Biochemist: The target is a cyanovirin-N domain-containing protein from Hypholoma sublateritium: MQLTTTFIAVFATAFAAFRGAEAQGFGVTCTNPVLSGSILTATCGNGHGGQTNSALDLNACVGLSGGNLVCQSNGDFLAHGCTGCSLIDVVISCDCPGFTFITLDECVTNDFGLLTCS

The starting nanobody, numbered sequentially along the chain: QVQLQESGGGVVGPGGSLRLACAFSGRIDDDLIMAWFRQTPGEERDFVAAIALRNDRTSYGDFVEGRFTITRDNAKNTVNLQMNFLKPEDTADYYCAALVRLGPDDHSPYWGQGTQVTVSS

Predicted structure:
């Protein structure tokens, strides 16, 4: 009897997960980023061989300057009129009121499994 | 700068399919995200789909609901949007965009000219 169950190992080997614990953009060592409202969640390597599910309110990291999304401590980007925000990989885009985007690796880091503002 | 050219738009009946293509060239970094947006006159732009060239991760707008698929052809520097089960509400101008980070405060999308999709019913 021939049962060919091809397990395609769709394990995303965490290709960058083993590069060390230096403070880099979260996209290097985190996977499965999701945006809900202003809350970014992701599964992040903790620097010790394990992973942590972490959440971060991007209002703490992202603001608006001259109509453009920027990294800004307590920038409160949603309070400045940004709507229609989407997460594409590690990039957030919004209408503020004009279309603008920023790469969240500039604003968010993985601190030993915890998403934090850079 | 990035240069974009869309193709593949047209008229189709409900339930039909279309395949849009976006050829891109110019300054192409590993960080490039290629995206499709759509817009009807007088309305805000809707996000349709994106693919990150760094790692081939994809994202879709909620309204897509599994009907569209974004893929890329590395050999031809194109991204394609396969649109299946088209509905009249999918009628719009579809724009290819390149989301390019040029610096911490310099994030500028490059837009194509758009291609019209009309789902007649």
């Amino acid at each position: 009897m021939q049962l060919t169950t091809t397990f395609i190992a769709v394990f995303a080997t965490a290709f960058a997960a083993f590069r060390g614990a230096e403070a880099q953009g979260f996209g290097v060592t985190c996977t499965n980023p999701v945006l809900s409202g202003s809350i970014l969640t992701a599964t992040c390597g903790n620097g010790h061989g394990g992973q942590t599910n972490s959440a971060l309110d991007l209002n703490a990291c992202v603001g608006l300057s001259g109509g453009n999304l920027v990294c800004q401590s307590n920038g409160d980007f949603l309070a400045h009129g940004c709507t229609g925000c989407s997460l594409i990989d590690v990039v957030i885009s919004c209408d503020c009121p004009g279309f603008t985007f920023i790469t969240l690796d500039e604003c968010v880091t993985n601190d030993f499994g915890l998403l934090t503002c850079s | 700068q990035v240069q974009l050219q869309e193709s593949g738009g047209g008229v189709v009946g409900p339930g039909g399919s279309l395949r849009l293509a976006c050829a891109f060239s110019g300054r192409i970094d590993d960080d490039l995200i290629m995206a499709w947006f759509r817009q009807t006159p007088g309305e805000e732009r809707d996000f349709v789909a994106a693919i990150a060239l760094r790692n081939d991760r994809t994202s879709y707008g909620d309204f897509v609901e599994g009907r569209f698929t974004i893929t890329r052809d590395n050999a031809k520097n194109t991204v394609n949007l396969q649109m299946n089960f088209l509905k009249p509400e999918d009628t719009a101008d579809y724009y290819c965009a390149a989301l390019v980070r040029l610096g911490p405060d310099d994030h500028s999308p490059y837009w194509g000219q758009g291609t019209q999709v009309t789902v007649s019913s």

Structural biologist: All structures and binding changes here come from computer predictions, not measurements.

Biochemist: What does Ser108 to Tyr do in the binder's CDR3?

Structural biologist: Computed binding goes down. The serine only grazes target Phe101, and the mutant has no reliable predicted pose. A rigid ring may be hard to accommodate there.

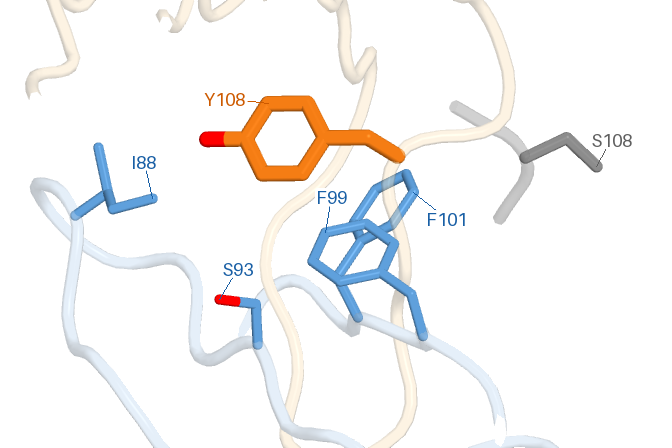
Ser108 to Tyr, overlaid on the earlier pose near target Phe99 and Phe101, with the old side chain gray, the new orange and target residues blue. Throughout, dashed lines are the polar contacts of just the one model drawn; the description keeps to bonds found in a majority of the models.

Biochemist: And Ser59 to Asp, in CDR2?

Structural biologist: It ranks worse. The serine hydrogen-bonds to the backbone of target Leu87, while the mutant's placement is uncertain. Aspartate cannot donate a hydrogen bond as a hydroxyl can, which may matter.

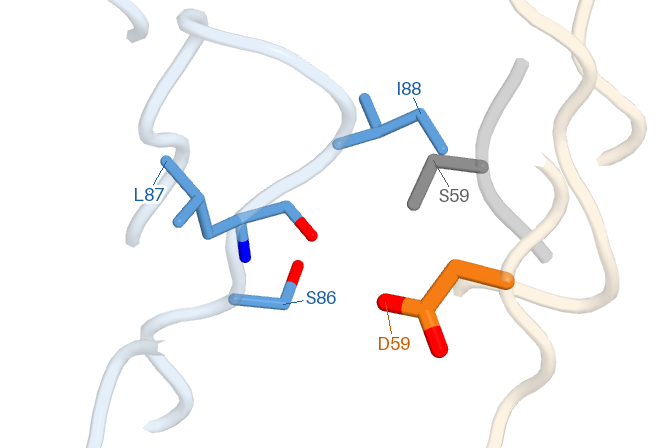
Ser59 to Asp, with target Ser86, Leu87 and Ile88.

Biochemist: What about Leu99 to Tyr, in CDR3?

Structural biologist: That is expected to reduce affinity. The leucine rests against target Phe99 and Phe101, a hydrophobic strand surface. Tyrosine gives no dependable pose, perhaps because its shape doesn't match.

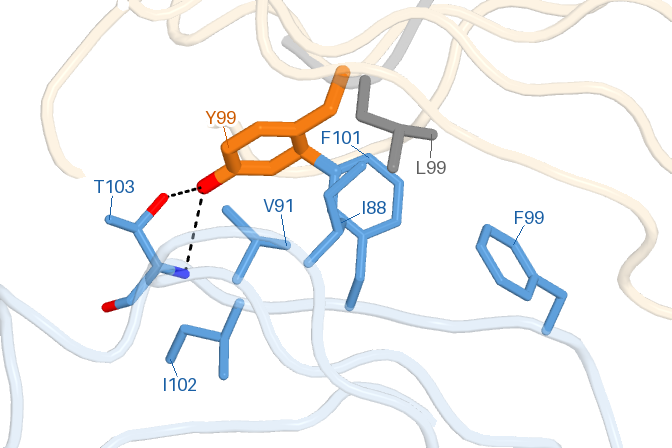
Leu99 to Tyr, with target Ile88, Phe99 and Phe101.

Biochemist: Further along that loop, Gly103 to Ile?

Structural biologist: Computed binding drops. The glycine hardly reaches target Glu106, and the mutant cannot be placed reliably. Contacts explain little, though the loop may need glycine's flexibility.

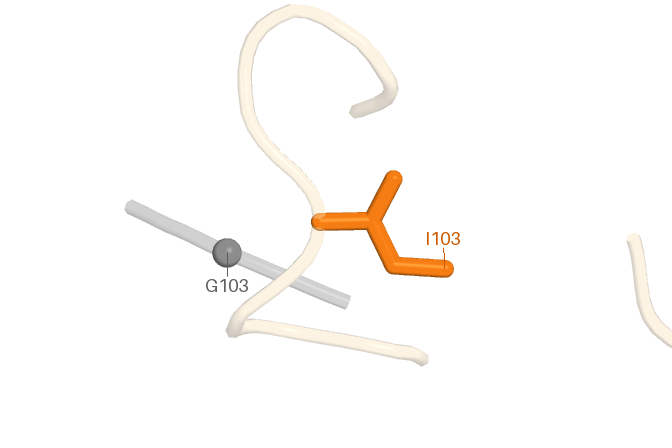
Gly103 to Ile, with no target residue close enough to draw.

Biochemist: Suppose the binder takes Asn55 to Arg, Pro104 to Thr and Pro109 to Met together.

Structural biologist: The mutant ranks worse, and its pose is unresolved. Asn55 and Pro104 only brush target Asp89 and Glu106, respectively, whereas Pro109 lies against target Phe99 and Phe101. Replacing prolines could loosen CDR3, but no single mutation can be blamed.

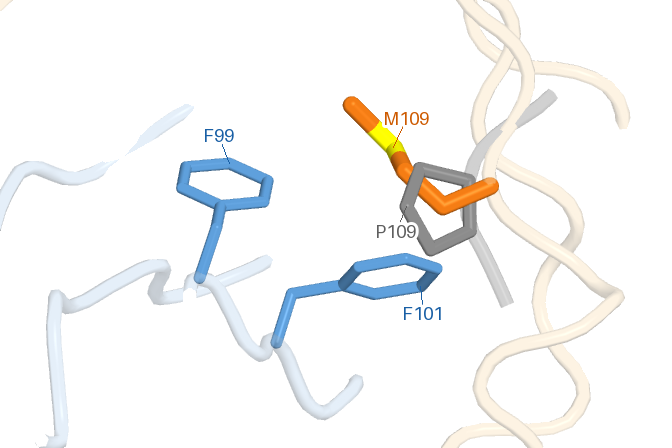
Pro109 to Met, with target Phe99 and Phe101.

Biochemist: How about Asn55 to Tyr, Leu99 to Asp and Arg101 to Asn?

Structural biologist: Expected affinity falls, and no clear pose emerges. Binder Arg101 contacts target Thr103 and forms a salt bridge with Glu106, which asparagine cannot do. Aspartate also brings charge to leucine's hydrophobic site. Either could hurt.

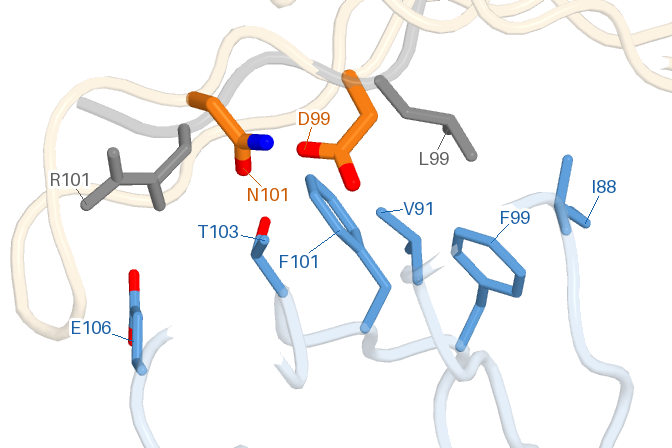
Leu99 to Asp and Arg101 to Asn, overlaid on the earlier pose near target Phe99, Phe101 and Glu106.

Biochemist: What happens with the binder's Asp105 to Asn, in CDR3?

Structural biologist: Computed binding goes up. The aspartate has no lasting contact, but asparagine settles against target Val70, plausibly because a neutral amide is easier to bury. Binder Arg45 gains a salt bridge to target Asp95 and contact with Phe99, and binder Arg57 now leans on target Asp89. This mutant replaces the starting design as the template for further mutations.

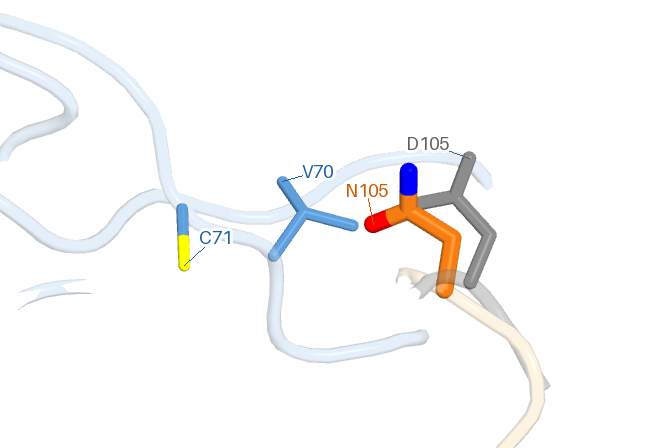
Asp105 to Asn, with target Val70 and Cys71.

Biochemist: On that template, what of Leu99 to Pro, Ser108 to Val and Pro109 to Gly?

Structural biologist: They rank much worse, with no trustworthy pose. Both Leu99 and Pro109 cover the target's phenylalanine pair, and moving a proline and adding a glycine could also reshape CDR3. The effects can't be separated.

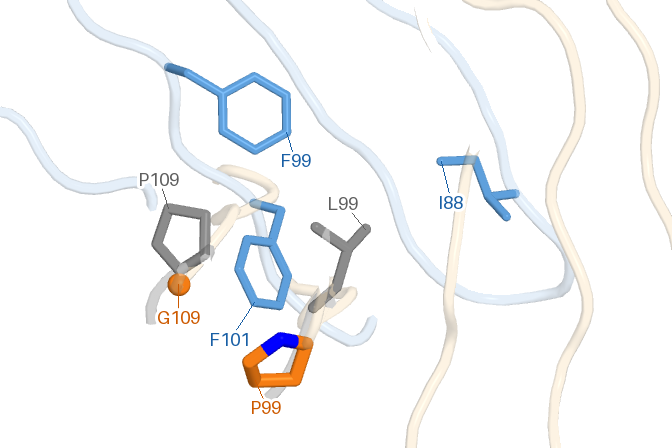
Leu99 to Pro and Pro109 to Gly, overlaid on the earlier pose near target Phe99 and Phe101.

Biochemist: And Leu99 to Trp alone?

Structural biologist: It is expected to reduce affinity sharply. Leucine's fit against the phenylalanines gives way to an uncertain pose, so the larger ring may not fit.

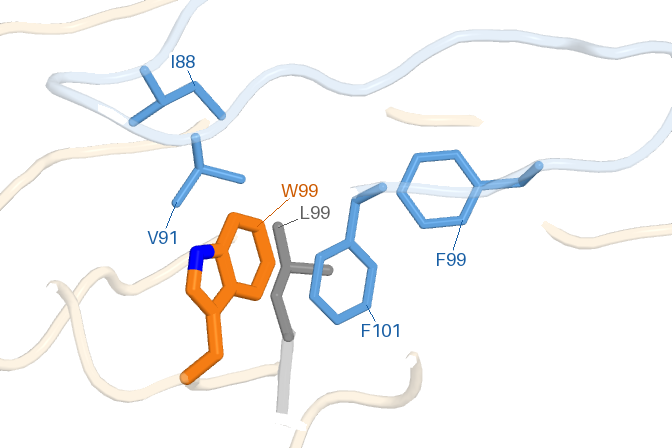
Leu99 to Trp, with target Val91, Phe99 and Phe101.

Biochemist: Then Leu99 to Val?

Structural biologist: Computed binding goes far down, again without a credible pose. Valine is hydrophobic too, but may be too short to reach the same target rings.

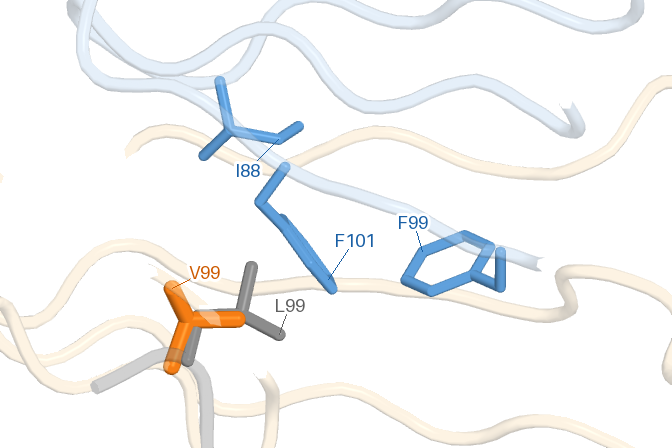
Leu99 to Val, with target Ile88, Phe99 and Phe101.

Biochemist: Leu99 to Ile?

Structural biologist: That also ranks far worse and cannot be positioned confidently. Isoleucine matches leucine's size but branches nearer the backbone, suggesting that this site needs a particular shape.

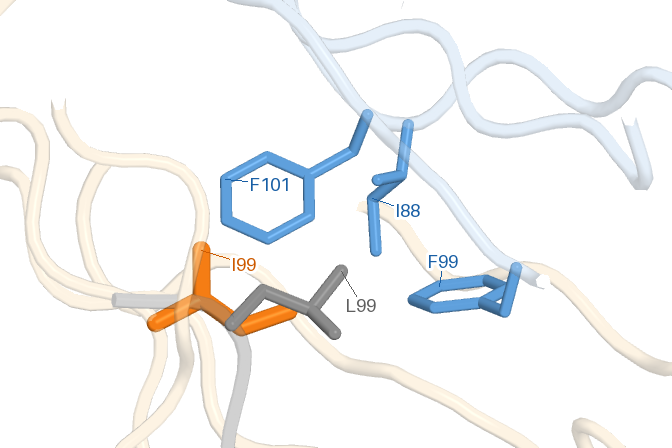
Leu99 to Ile, with target Ile88, Phe99 and Phe101.

Biochemist: What about Asn55 to Ile, Leu99 to Glu and Pro104 to Val?

Structural biologist: Expected affinity falls steeply, and the pose is undetermined. Asn55 and Pro104 make only glancing contacts, so a charge facing the target's phenylalanines is the likeliest cause, though it isn't isolated.

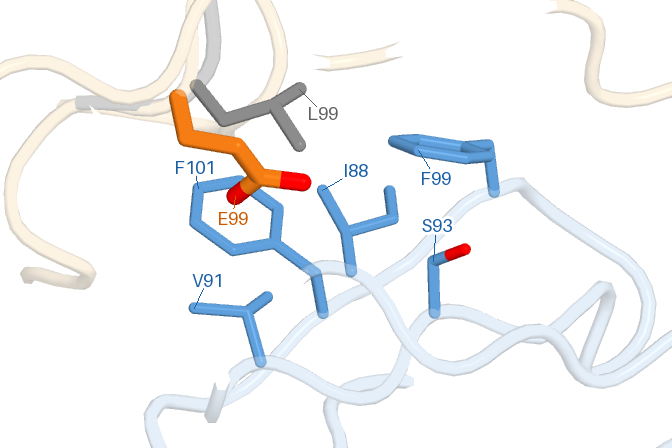
Leu99 to Glu, overlaid on the earlier pose near target Phe99 and Phe101.

Biochemist: And Gly103 to Arg, Pro104 to Met and Asn105 back to Asp?

Structural biologist: This ranks much worse, with no settled pose. Gly103 and Pro104 only skim target Glu106 but may shape the loop, and the reversion removes the amide lying against target Val70. Any of these could contribute.

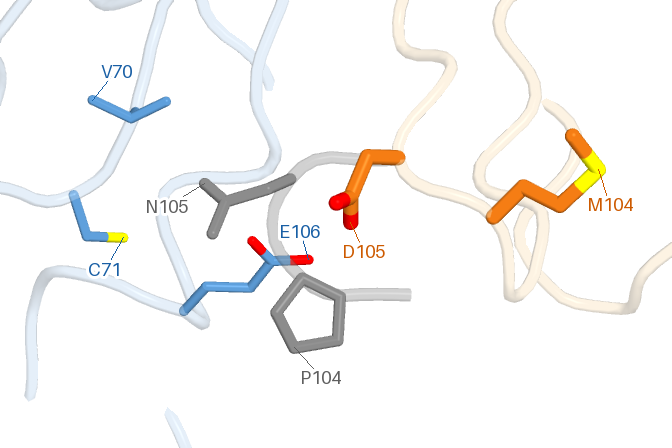
Pro104 to Met and Asn105 to Asp, overlaid on the earlier pose near target Val70, Cys71 and Glu106.

Biochemist: How does Ser108 to Gln fare?

Structural biologist: It is expected to enhance affinity and becomes the template. Like serine, glutamine just grazes target Phe101, and binder Arg57 stops leaning on target Asp89, so contacts don't explain the gain. A flexible polar chain may suit this edge better than tyrosine's ring.

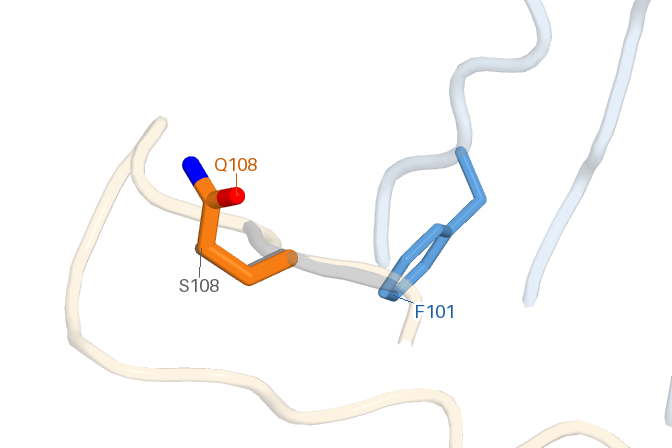
Ser108 to Gln, with target Phe101.

Biochemist: Back in CDR2, Arg57 to Gln?

Structural biologist: Computed binding goes down. Glutamine still touches target Asp89 but loses arginine's salt bridge, a plausible cost in this pose. Binder Arg45 also leaves target Phe99, and binder Glu44 comes near the like-charged target Asp95.

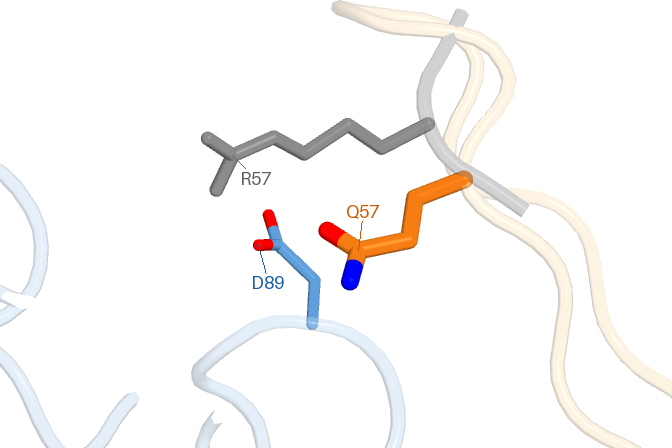
Arg57 to Gln, with target Asp89.

Biochemist: And Asp31 to Arg, in CDR1?

Structural biologist: The mutant ranks worse. Neither side chain holds a steady target contact, so the effect seems indirect. Target Asp89 gains contact with binder Ala52 and a salt bridge with Arg54, but loses its bridge with Arg57 and its backbone hydrogen bond with Ser59. Binder Arg101 gains contact with target Glu106.

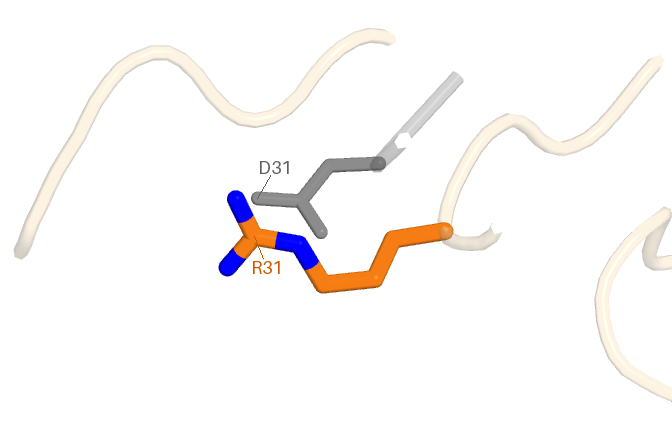
Asp31 to Arg, with no target residue close enough to draw.

Biochemist: What if Asp31 to Arg and Arg57 to Gln are combined with Ala50 to Met, in CDR2?

Structural biologist: Computed binding goes up greatly, making this the template. The pose shifts. Arg31 now forms a salt bridge with target Asp89 and contacts Val90. Gln57 gives up its predecessor's bridge, instead hydrogen-bonding to Asp89's backbone and lying against target Ile88. Met50 presses on Ile88, which alanine hardly reached, and binder Ala52 joins it. Binder Phe47 moves from target Ser86 to Phe99, while Arg45 loses its contacts with target Asp95 and Phe99.

Two of these mutations rank worse alone, so they appear to depend on context, perhaps with Arg31 taking over Arg57's charge pairing. Met50 never appears alone, so its share is unknown.

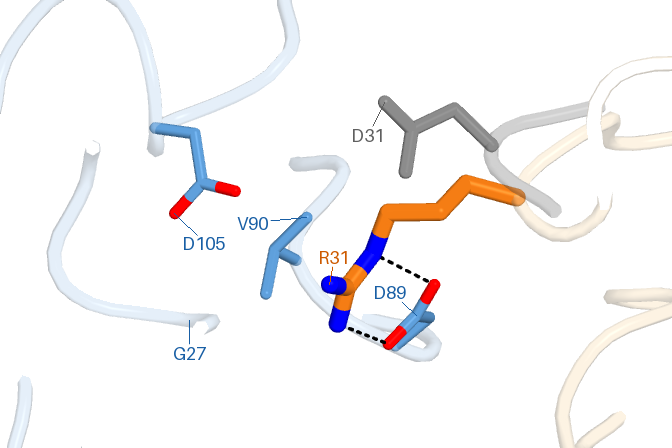
Asp31 to Arg, with the old binder overlaid on the new pose near target Asp89 and Val90.

Biochemist: And the binder's Asn105 to Lys?

Structural biologist: It is expected to reduce affinity severely. In this template, asparagine nestles against target Val70 and Cys71, hydrogen-bonds to Cys71's backbone, and bonds to target Glu106 through its own backbone. Lysine keeps no steady contact. Binder His107 also loses its hold on target Thr103, and Arg31 leaves target Val90. With aspartate also ranking lower, the site seems to prefer a compact, neutral amide.

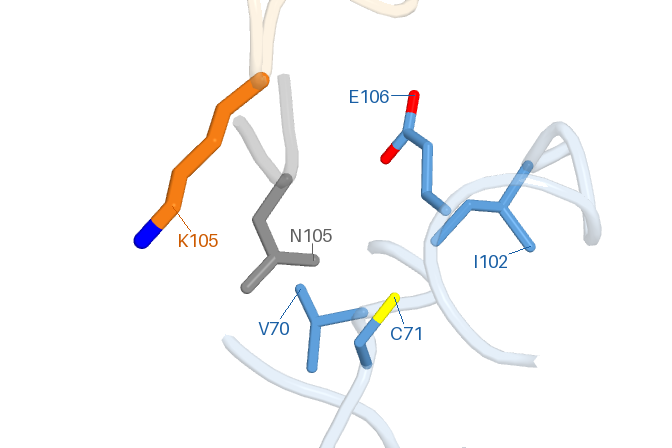
Asn105 to Lys, with target Val70, Cys71 and Glu106.

Biochemist: Which design ranks best overall?

Structural biologist: The one carrying Arg31, Met50, Gln57, Asn105 and Gln108. It ranks far better than the start, with a confidently predicted interface: QVQLQESGGGVVGPGGSLRLACAFSGRIDDRLIMAWFRQTPGEERDFVAMIALRNDQTSYGDFVEGRFTITRDNAKNTVNLQMNFLKPEDTADYYCAALVRLGPNDHQPYWGQGTQVTVSS

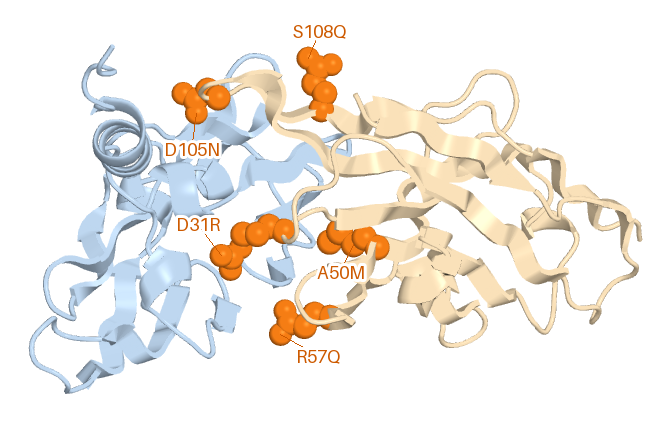
The final complex, with the target pale blue, the binder pale orange and side chains differing from the start as orange spheres.

Biochemist: So what does this target want from a binder?

Structural biologist: The predictions favor hydrophobic cover for its strands. Binder Phe37, Phe47, Leu99, His107 and Pro109 cover target Phe99 and Phe101, while binder Ile33, Met50, Ala52 and Gln57 surround target Ile88. They also favor arginines at binder positions 31 and 101, pairing with target Asp89 and Glu106. Neutral polar groups supply hydrogen bonds: Gln57, Asn105 and His107 to the backbones of target Asp89, Cys71 and Thr103, and Ser59 to target Ser86.

On the binder, they favor keeping Gly103 and disfavor every tried replacement of Leu99, a charge at 105, aspartate at 59, and tyrosine rather than glutamine at 108. Around target Asp89, they favor changing positions 31, 50 and 57 as a set.